Designing a nanobody against a Xenorhabdus virulence-associated protein

A tryptophan on one of the helices marks the binding site of this Xenorhabdus virulence-associated protein. Around it lie aliphatic side chains, several glutamates and a proline-rich loop.

Target sequence, possibly a single domain: MTKRMPPHPECYISEEMVHLNMSLKELAQAMDVSPSTIWQLVEGRVAVTPAMAVRLSIALGSTAEMWLRLQEAYTAAIEK

Starting nanobody: QVQLVETGGGLVQPGGSLKLSCAASGSISSFYRMGWYRQAPGKQRELVATMILGSIEYSEDSVKGRFTISRDNAKNTVYLQMNSLKPEDTAVYYCNARLSPPDRREYWGQGTQVTVSS

Backbone model:
């Protein structure tokens, strides 16, 4: 049985970090947040807030709206 | 069921080294994250070092530069090389792993004792 994977913001964040060859410390510096905050984010322990989406867009690219849309799709999927 | 089995703990003198291993067994999907936590007597369990995918590392500042985490994803095994050990590193060390999405289930080993004493 094959399940379609819902959008997982932490997976997109971690995959982009691998693509950019970016360490957790480097992302934390680029986003002006603690390394602990980035760790929780890539673990999926915290949601992508609007403020965090802006920081992600600056550091990793794309738009804040794209990052928020990924989070919203994930949240909707797990609430069902 | 997935079981995590730690090995490599023991008694060591200050300044010494140990290498911990943790192998996962059972019906196994890929792990998103594998890593190590520790708990000293009278303290809360704390993250020591962890690795997401094959390269994204996070470690506590107190062990940075002394401990090195690595993974062998083909064997579903995570390692912790512990150098320049201090008495403060004395704790039970627990292996921890989380399955790749969509599952996300988290597993813990039973722990292995590391004692650093003169």
């Amino acid at each position: 049985m094959t399940k379609r994977m819902p959008p997982h913001p932490e997976c997109y964040i971690s995959e982009e970090m691998v693509h950019l060859n970016m360490s957790l410390k480097e992302l934390a510096q680029a986003m002006d947040v603690s390394p602990s905050t980035i760790w929780q984010l890539v673990e999926g322990r915290v949601a992508v807030t609007p403020a965090m989406a802006v920081r992600l867009s600056i550091a990793l690219g794309s738009t804040a709206e794209m990052w928020l849309r990924l989070q919203e799709a994930y949240t909707a999927a797990i609430e069902k | 069921q997935v079981q995590l089995v730690e090995t490599g703990g023991g008694l060591v003198q200050p300044g010494g080294s140990l290498k911990l291993s943790c192998a996962a067994s059972g019906s196994i999907s890929s792990f998103y994250r594998m890593g190590w936590y520790r708990q000293a007597p009278g303290k809360q369990r704390e993250l020591v070092a962890t690795m997401i995918l094959g390269s994204i590392e996070y470690s506590e500042d107190s062990v940075k530069g002394r401990f090195t985490i690595s993974r062998d994803n083909a064997k579903n095994t995570v390692y912790l090389q512990m150098n320049s050990l201090k008495p403060e590193d004395t704790a039970v060390y627990y292996c921890n792993a989380r399955l790749s999405p969509p599952d996300r289930r988290e597993y813990w080993g039973q722990g292995t004792q590391v004692t650093v004493s003169s």

All structures and binding outcomes were computed, and none was measured. Residues are numbered sequentially along each chain, without an antibody numbering scheme. Each variant was made from, and compared with, the best design so far, called the working design.

1. Against the target, the Glu57Thr variant was predicted to perform worse than the starting design. This CDR2 glutamate had only grazed the target's Leu24, and the variant could not be placed reliably. So marginal a contact did not explain the loss.

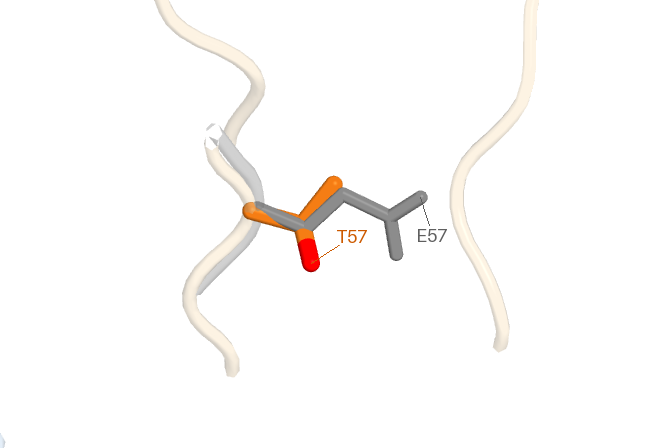
Glu57Thr, with the old side chain gray and the new one orange; target residues, blue in these close-ups, are too distant to appear. Dashes in these pictures mark polar contacts in a single prediction; the discussion ignores those that don't recur across predictions.

2. Scoring Tyr58Gln suggested poorer binding. The CDR2 tyrosine had lain against the target's Leu24, Pro35, Ser36 and Trp39. No dependable pose emerged with glutamine, which probably could not replace a broad ring on this largely nonpolar surface.

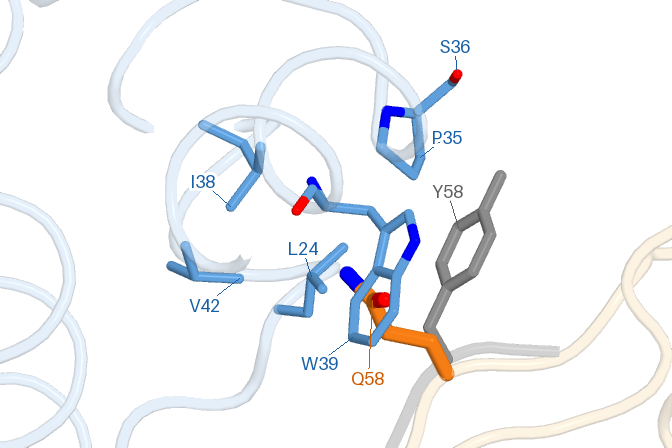
Tyr58Gln, laid onto the earlier pose, near target Leu24, Pro35, Ser36 and Trp39.

3. With Arg33Met/Ile56Lys/Glu57Phe/Arg98Pro, binding was expected to be poorer. The substitutions removed both arginines paired with the target's Glu43 and put a charge where Ile56 had met a mostly hydrophobic patch. The pose was uncertain, and no single substitution could be blamed.

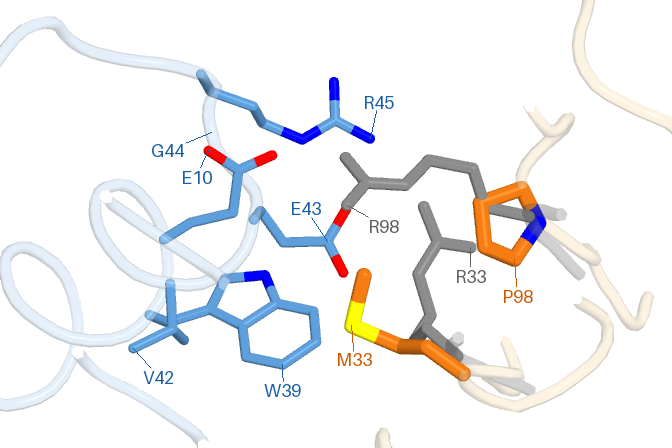
Arg33Met and Arg98Pro, laid onto the earlier pose, near target Glu10, Trp39, Glu43 and Arg45.

4. The predicted affinity conferred by Pro101Ser exceeded that of the working design. The CDR3 proline had rested on the target's His8 and Cys11; serine touched Pro7 and His8 and hydrogen-bonded to the His8 backbone. A small residue able to donate a hydrogen bond, as proline cannot, apparently suited this loop. The substitution was kept.

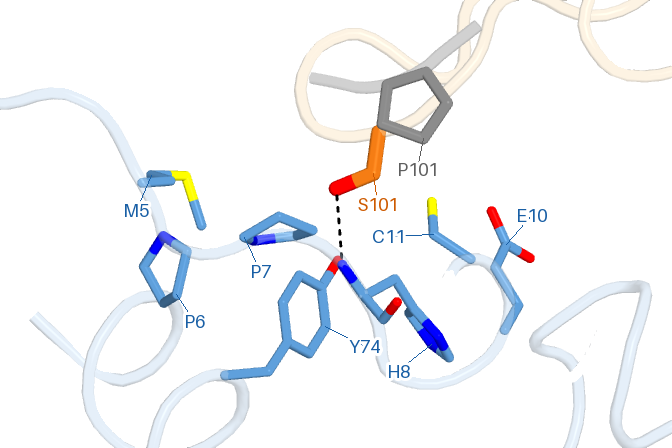
Pro101Ser beside target Pro7, His8 and Cys11.

5. The Tyr32Arg/Glu57Ile/Ser101Pro/Pro102Tyr variant was predicted to perform far worse and had no reliable pose. In CDR1, Tyr32 had hydrogen-bonded to the target's Ser14 and the Val42 backbone. Replacing it may have compounded the reversal of the gain at position 101.

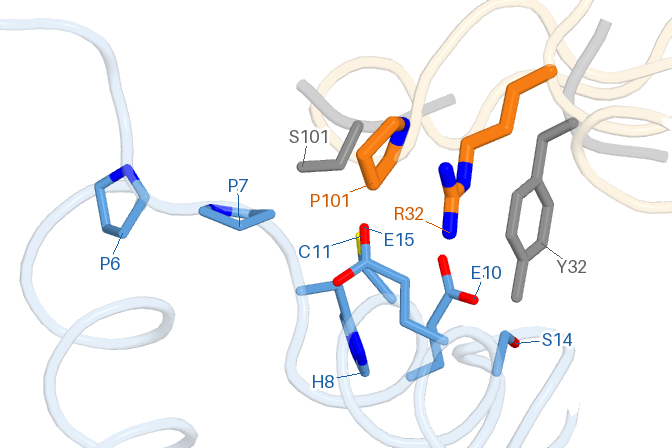
Tyr32Arg and Ser101Pro near target His8, Glu10, Cys11 and Ser14.

6. Scoring Tyr58Asp suggested much poorer binding, and the binder's placement was unresolved. Like glutamine, aspartate lacked the ring that had covered the target's Leu24, Pro35 and Trp39, and burying its charge there would probably add a further cost.

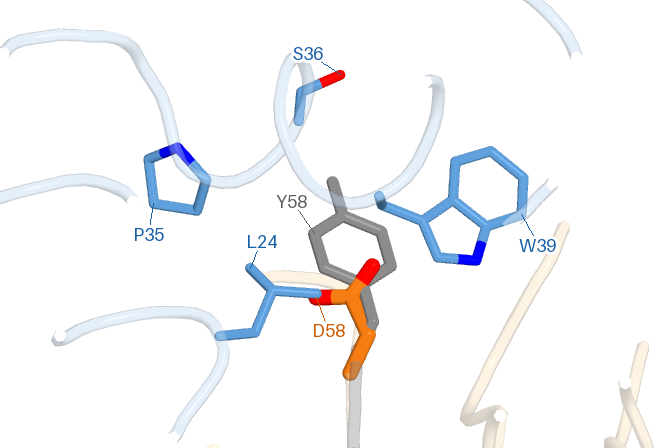
Tyr58Asp, laid onto the earlier pose, near target Leu24, Pro35, Ser36 and Trp39.

7. With Ser55Tyr/Ile56Glu/Ser101Asn/Arg104Trp, binding was likely to be far poorer. No trustworthy pose was found. Ile56 had packed against the target's Ser14, Met17, Val18 and Leu24, and Arg104 had formed a salt bridge with its Glu10. Charging the first or neutralizing the second could each have been costly.

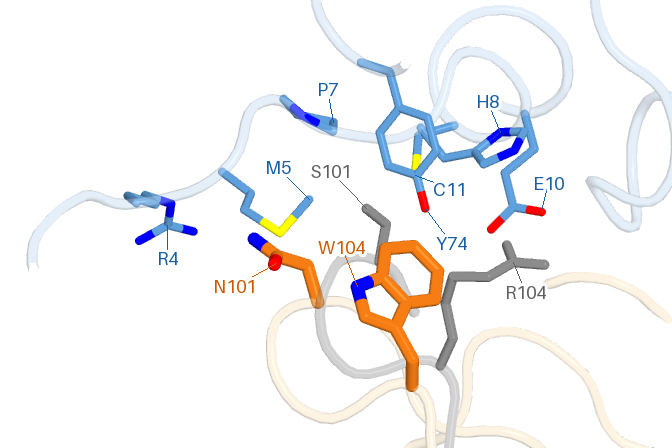
Arg104Trp and Ser101Asn, laid onto the earlier pose, near target Pro7, His8 and Glu10.

8. The computed affinity of Tyr32Ile fell far below that of the working design, with no convincing pose. Isoleucine offered neither the ring that had lain against the target's Glu10 and Ser14 nor a hydroxyl for hydrogen bonding, so nonpolar bulk alone seemed insufficient.

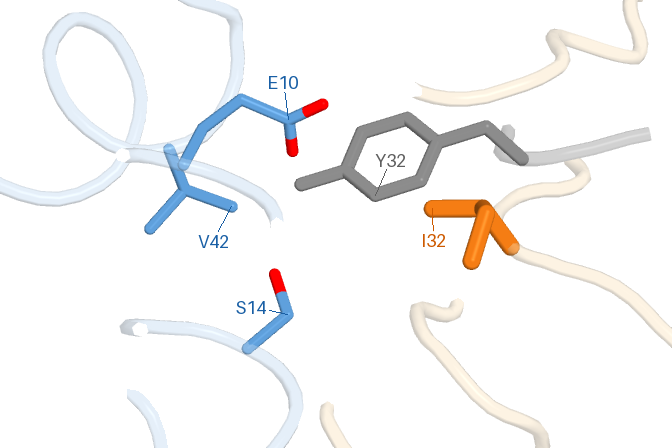
Tyr32Ile near target Glu10, Ser14 and Val42.

9. Against the target, Arg98His was predicted to perform far worse. This CDR3 arginine had formed salt bridges with the target's Glu10 and Glu43 and bonded to the Glu43 backbone. The variant's pose was uncertain, but histidine, shorter and mostly neutral, was unlikely to do the same.

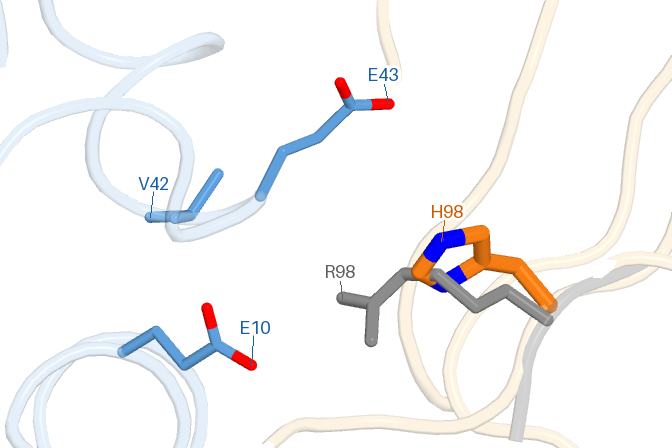
Arg98His near target Glu10, Val42 and Glu43.

10. Scoring Arg33Ser/Met34Ile/Leu53Met/Pro102Arg suggested better binding. Ser33 replaced a salt bridge to the target's Glu43 with a hydrogen bond and removed a positive charge near its Arg45, which now bonded to the binder's framework Tyr37. Met53 touched target Glu15 instead of Ser14, while position 34 still made no steady contact. Where Pro102 had rested on target Met5, arginine bonded to that residue's backbone and lay against Pro7 and the like-charged Arg4. The gain could not be apportioned, and all four substitutions were carried forward.

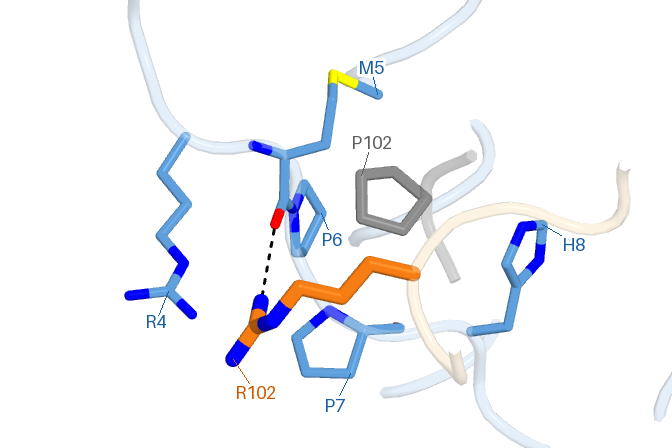
Pro102Arg beside target Arg4, Met5 and Pro7.

11. With Asp103Leu, binding was expected to be poorer. The CDR3 aspartate had merely brushed the target's His8, and leucine made no lasting contact. However, the binder's Arg98 and Arg104 lost their salt bridges to Glu10, as did its Glu106 to Arg45, suggesting that aspartate helped organize the loop.

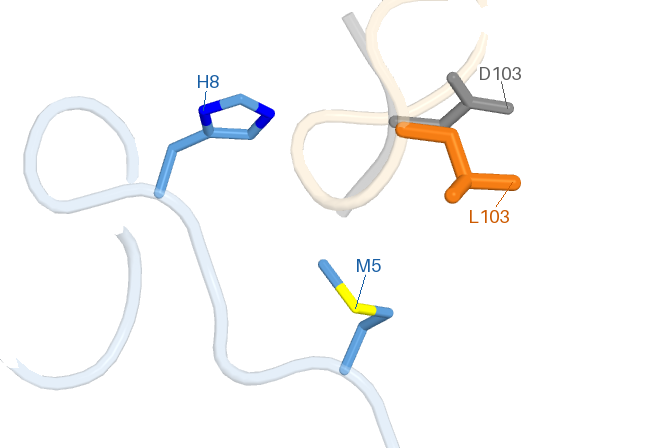
Asp103Leu near target Met5 and His8.

12. The modelled affinity conferred by Arg102Tyr roughly equalled that of the working design. Tyrosine packed against the target's Pro6 and Pro7, giving up the bond to the Met5 backbone but also the like-charge approach to Arg4. These effects may have cancelled, and arginine was retained.

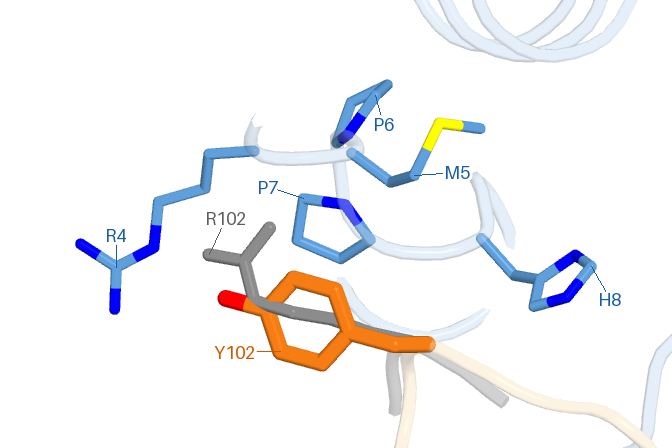
Arg102Tyr beside target Arg4, Met5, Pro6 and Pro7.

13. The Arg98Tyr variant was predicted to perform far worse. Tyrosine still touched the target's Glu43 but formed no salt bridges, and the binder's Arg104 took over the bond to the Glu43 backbone. As with histidine, the result pointed to a need for a long, positive side chain.

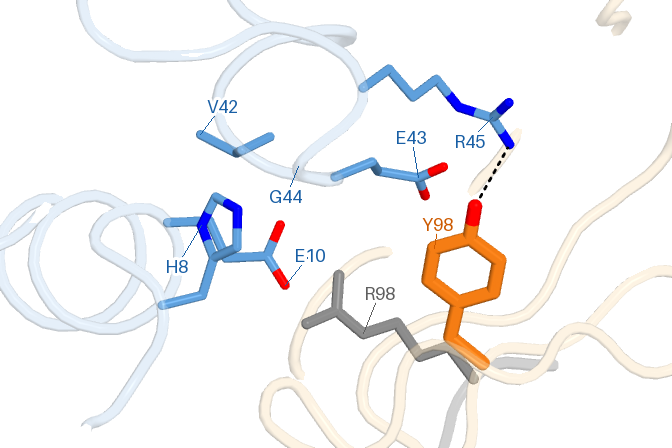
Arg98Tyr near target Glu10, Glu43 and Arg45.

14. Scoring Tyr32Phe suggested much poorer binding. Without the hydroxyl, the hydrogen bonds to the target's Ser14 and Val42 backbone disappeared, and the ring contacted Glu10 instead of Cys11 and Ser14. The binder's Arg104 also lost its salt bridge. Taken with the isoleucine variant, this implied that the hydroxyl anchored the residue.

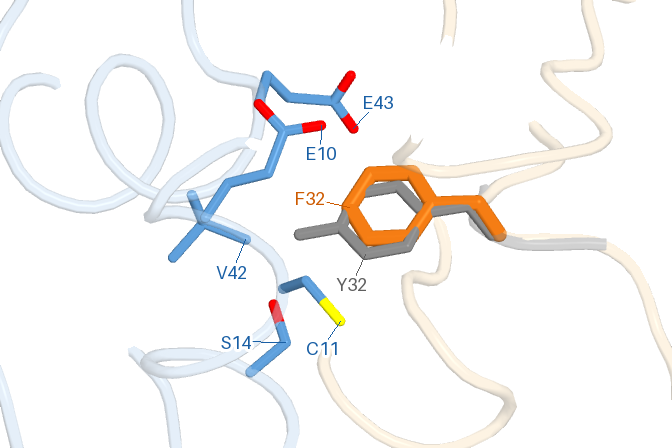
Tyr32Phe near target Glu10, Cys11, Ser14 and Val42.

15. With Ser101Tyr, binding was likely to be poorer. Tyrosine packed against the target's Pro7 and Cys11, but the main-chain hydrogen bond between Ser101 and target His8 was lost. The larger side chain probably held the two backbones apart.

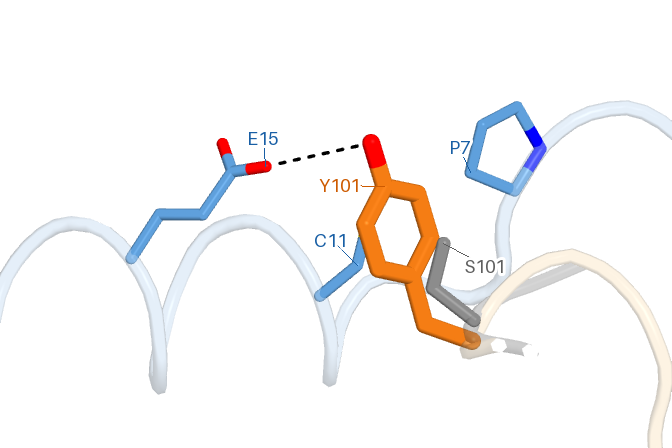
Ser101Tyr near target Pro7, Cys11 and Glu15.

16. The predicted affinity of Ile52Met/Ser55Glu/Ile56Val/Tyr58Asn trailed far behind that of the working design, and no credible pose remained. This remodelling of CDR2 shortened the side chain facing the target's Met17 and Val18 and removed the ring beside Trp39. The outcome agreed with the earlier Tyr58 variants, although the other substitutions may have contributed.

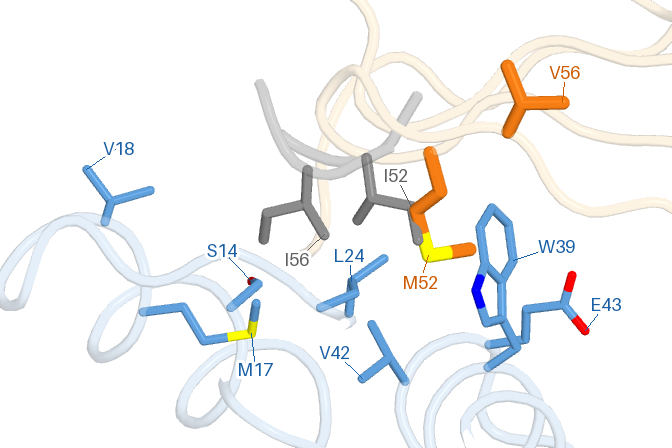
Ile52Met and Ile56Val near target Met17, Val18, Leu24, Trp39 and Glu43.

17. Against the target, Leu99Pro was predicted to perform better, and it joined the working design. Neither residue made steady contact with the target, and the binder's Arg98 even lost its salt bridge to Glu43. The contacts therefore did not explain the gain; proline may have stiffened CDR3 in a favorable shape.

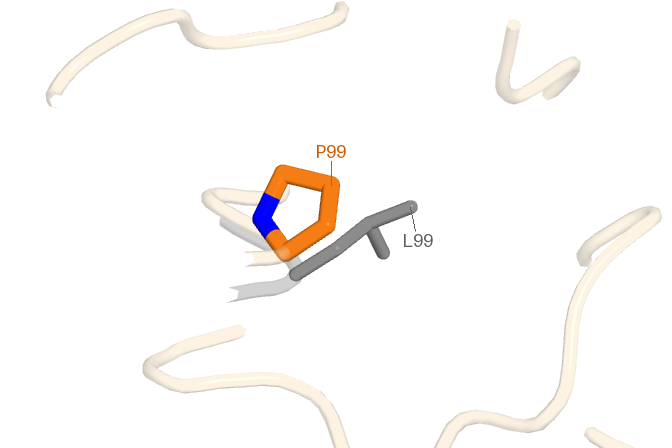
Leu99Pro, with no target residue near enough to be drawn.

18. Scoring Ser33Thr/Met53Leu/Ser101Pro/Arg102Tyr suggested much poorer binding. Thr33 packed against the target's Trp39 and Leu53 reached Val18, but hydrogen bonds to Glu43, Arg45 and the His8 and Met5 backbones vanished. Added packing apparently could not compensate. Arg102Tyr alone had been neutral, which cast suspicion on the other substitutions.

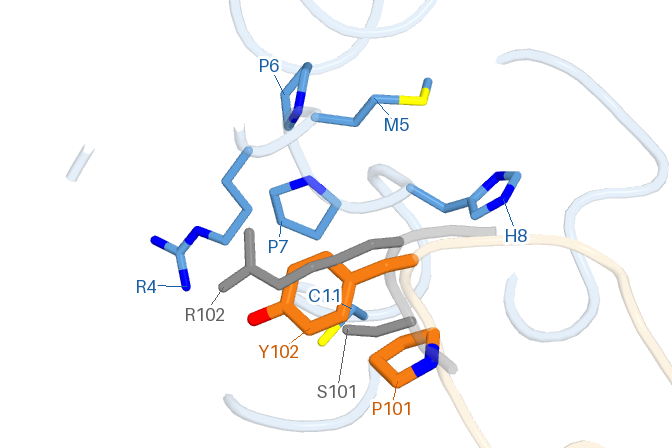
Arg102Tyr and Ser101Pro near target Met5, Pro7, His8 and Cys11.

19. With the reversion Ser33Arg, binding was expected to be far poorer. Arginine replaced serine's hydrogen bond to the target's Glu43 with a salt bridge and touched Trp39, but the binder's Arg98 lost its bond to the Glu43 backbone. The two arginines may have crowded each other, and the result suggested that serine had contributed to the gain in variant 10.

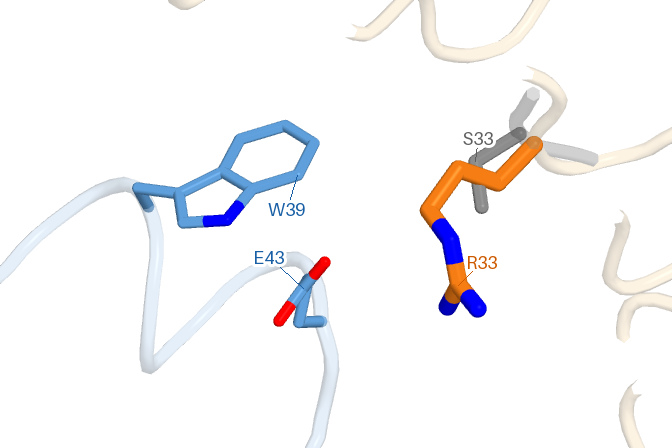
Ser33Arg beside target Trp39 and Glu43.

The best design was variant 17, carrying Arg33Ser/Met34Ile/Leu53Met/Leu99Pro/Pro101Ser/Pro102Arg. It was predicted to bind far better than the starting nanobody, with moderate confidence in the modelled interface.

Final sequence: QVQLVETGGGLVQPGGSLKLSCAASGSISSFYSIGWYRQAPGKQRELVATMIMGSIEYSEDSVKGRFTISRDNAKNTVYLQMNSLKPEDTAVYYCNARPSSRDRREYWGQGTQVTVSS

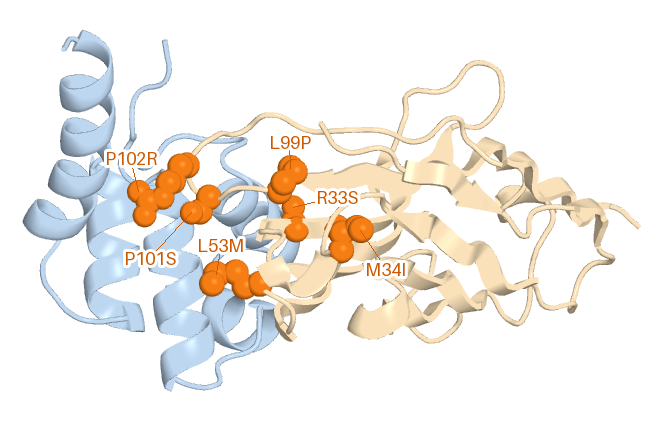
The final complex, with the target pale blue, the binder pale orange and side chains that differ from the start as orange spheres.

On the target's helices, the predictions favored tyrosine at binder position 58, covering Leu24, Pro35 and Trp39, and another at 32, hydrogen-bonding to Ser14 and nearby backbone. Ile56 fitted the patch around Met17 and Val18, although it was never varied alone. The target's acidic residues were best met by arginine at 98, pairing with Glu10 alongside the binder's Arg104, and by a small serine at 33, bonding to Glu43.

Along the target's proline-rich loop, the predictions favored serine at binder position 101, close to the His8 backbone, and accepted arginine or tyrosine at 102. Pro99 and Asp103 were preferred to leucine despite little direct contact. The changes to avoid were removing the ring at 58, the hydroxyl at 32 or the arginine at 98, and placing arginine at 33 or proline or tyrosine at 101.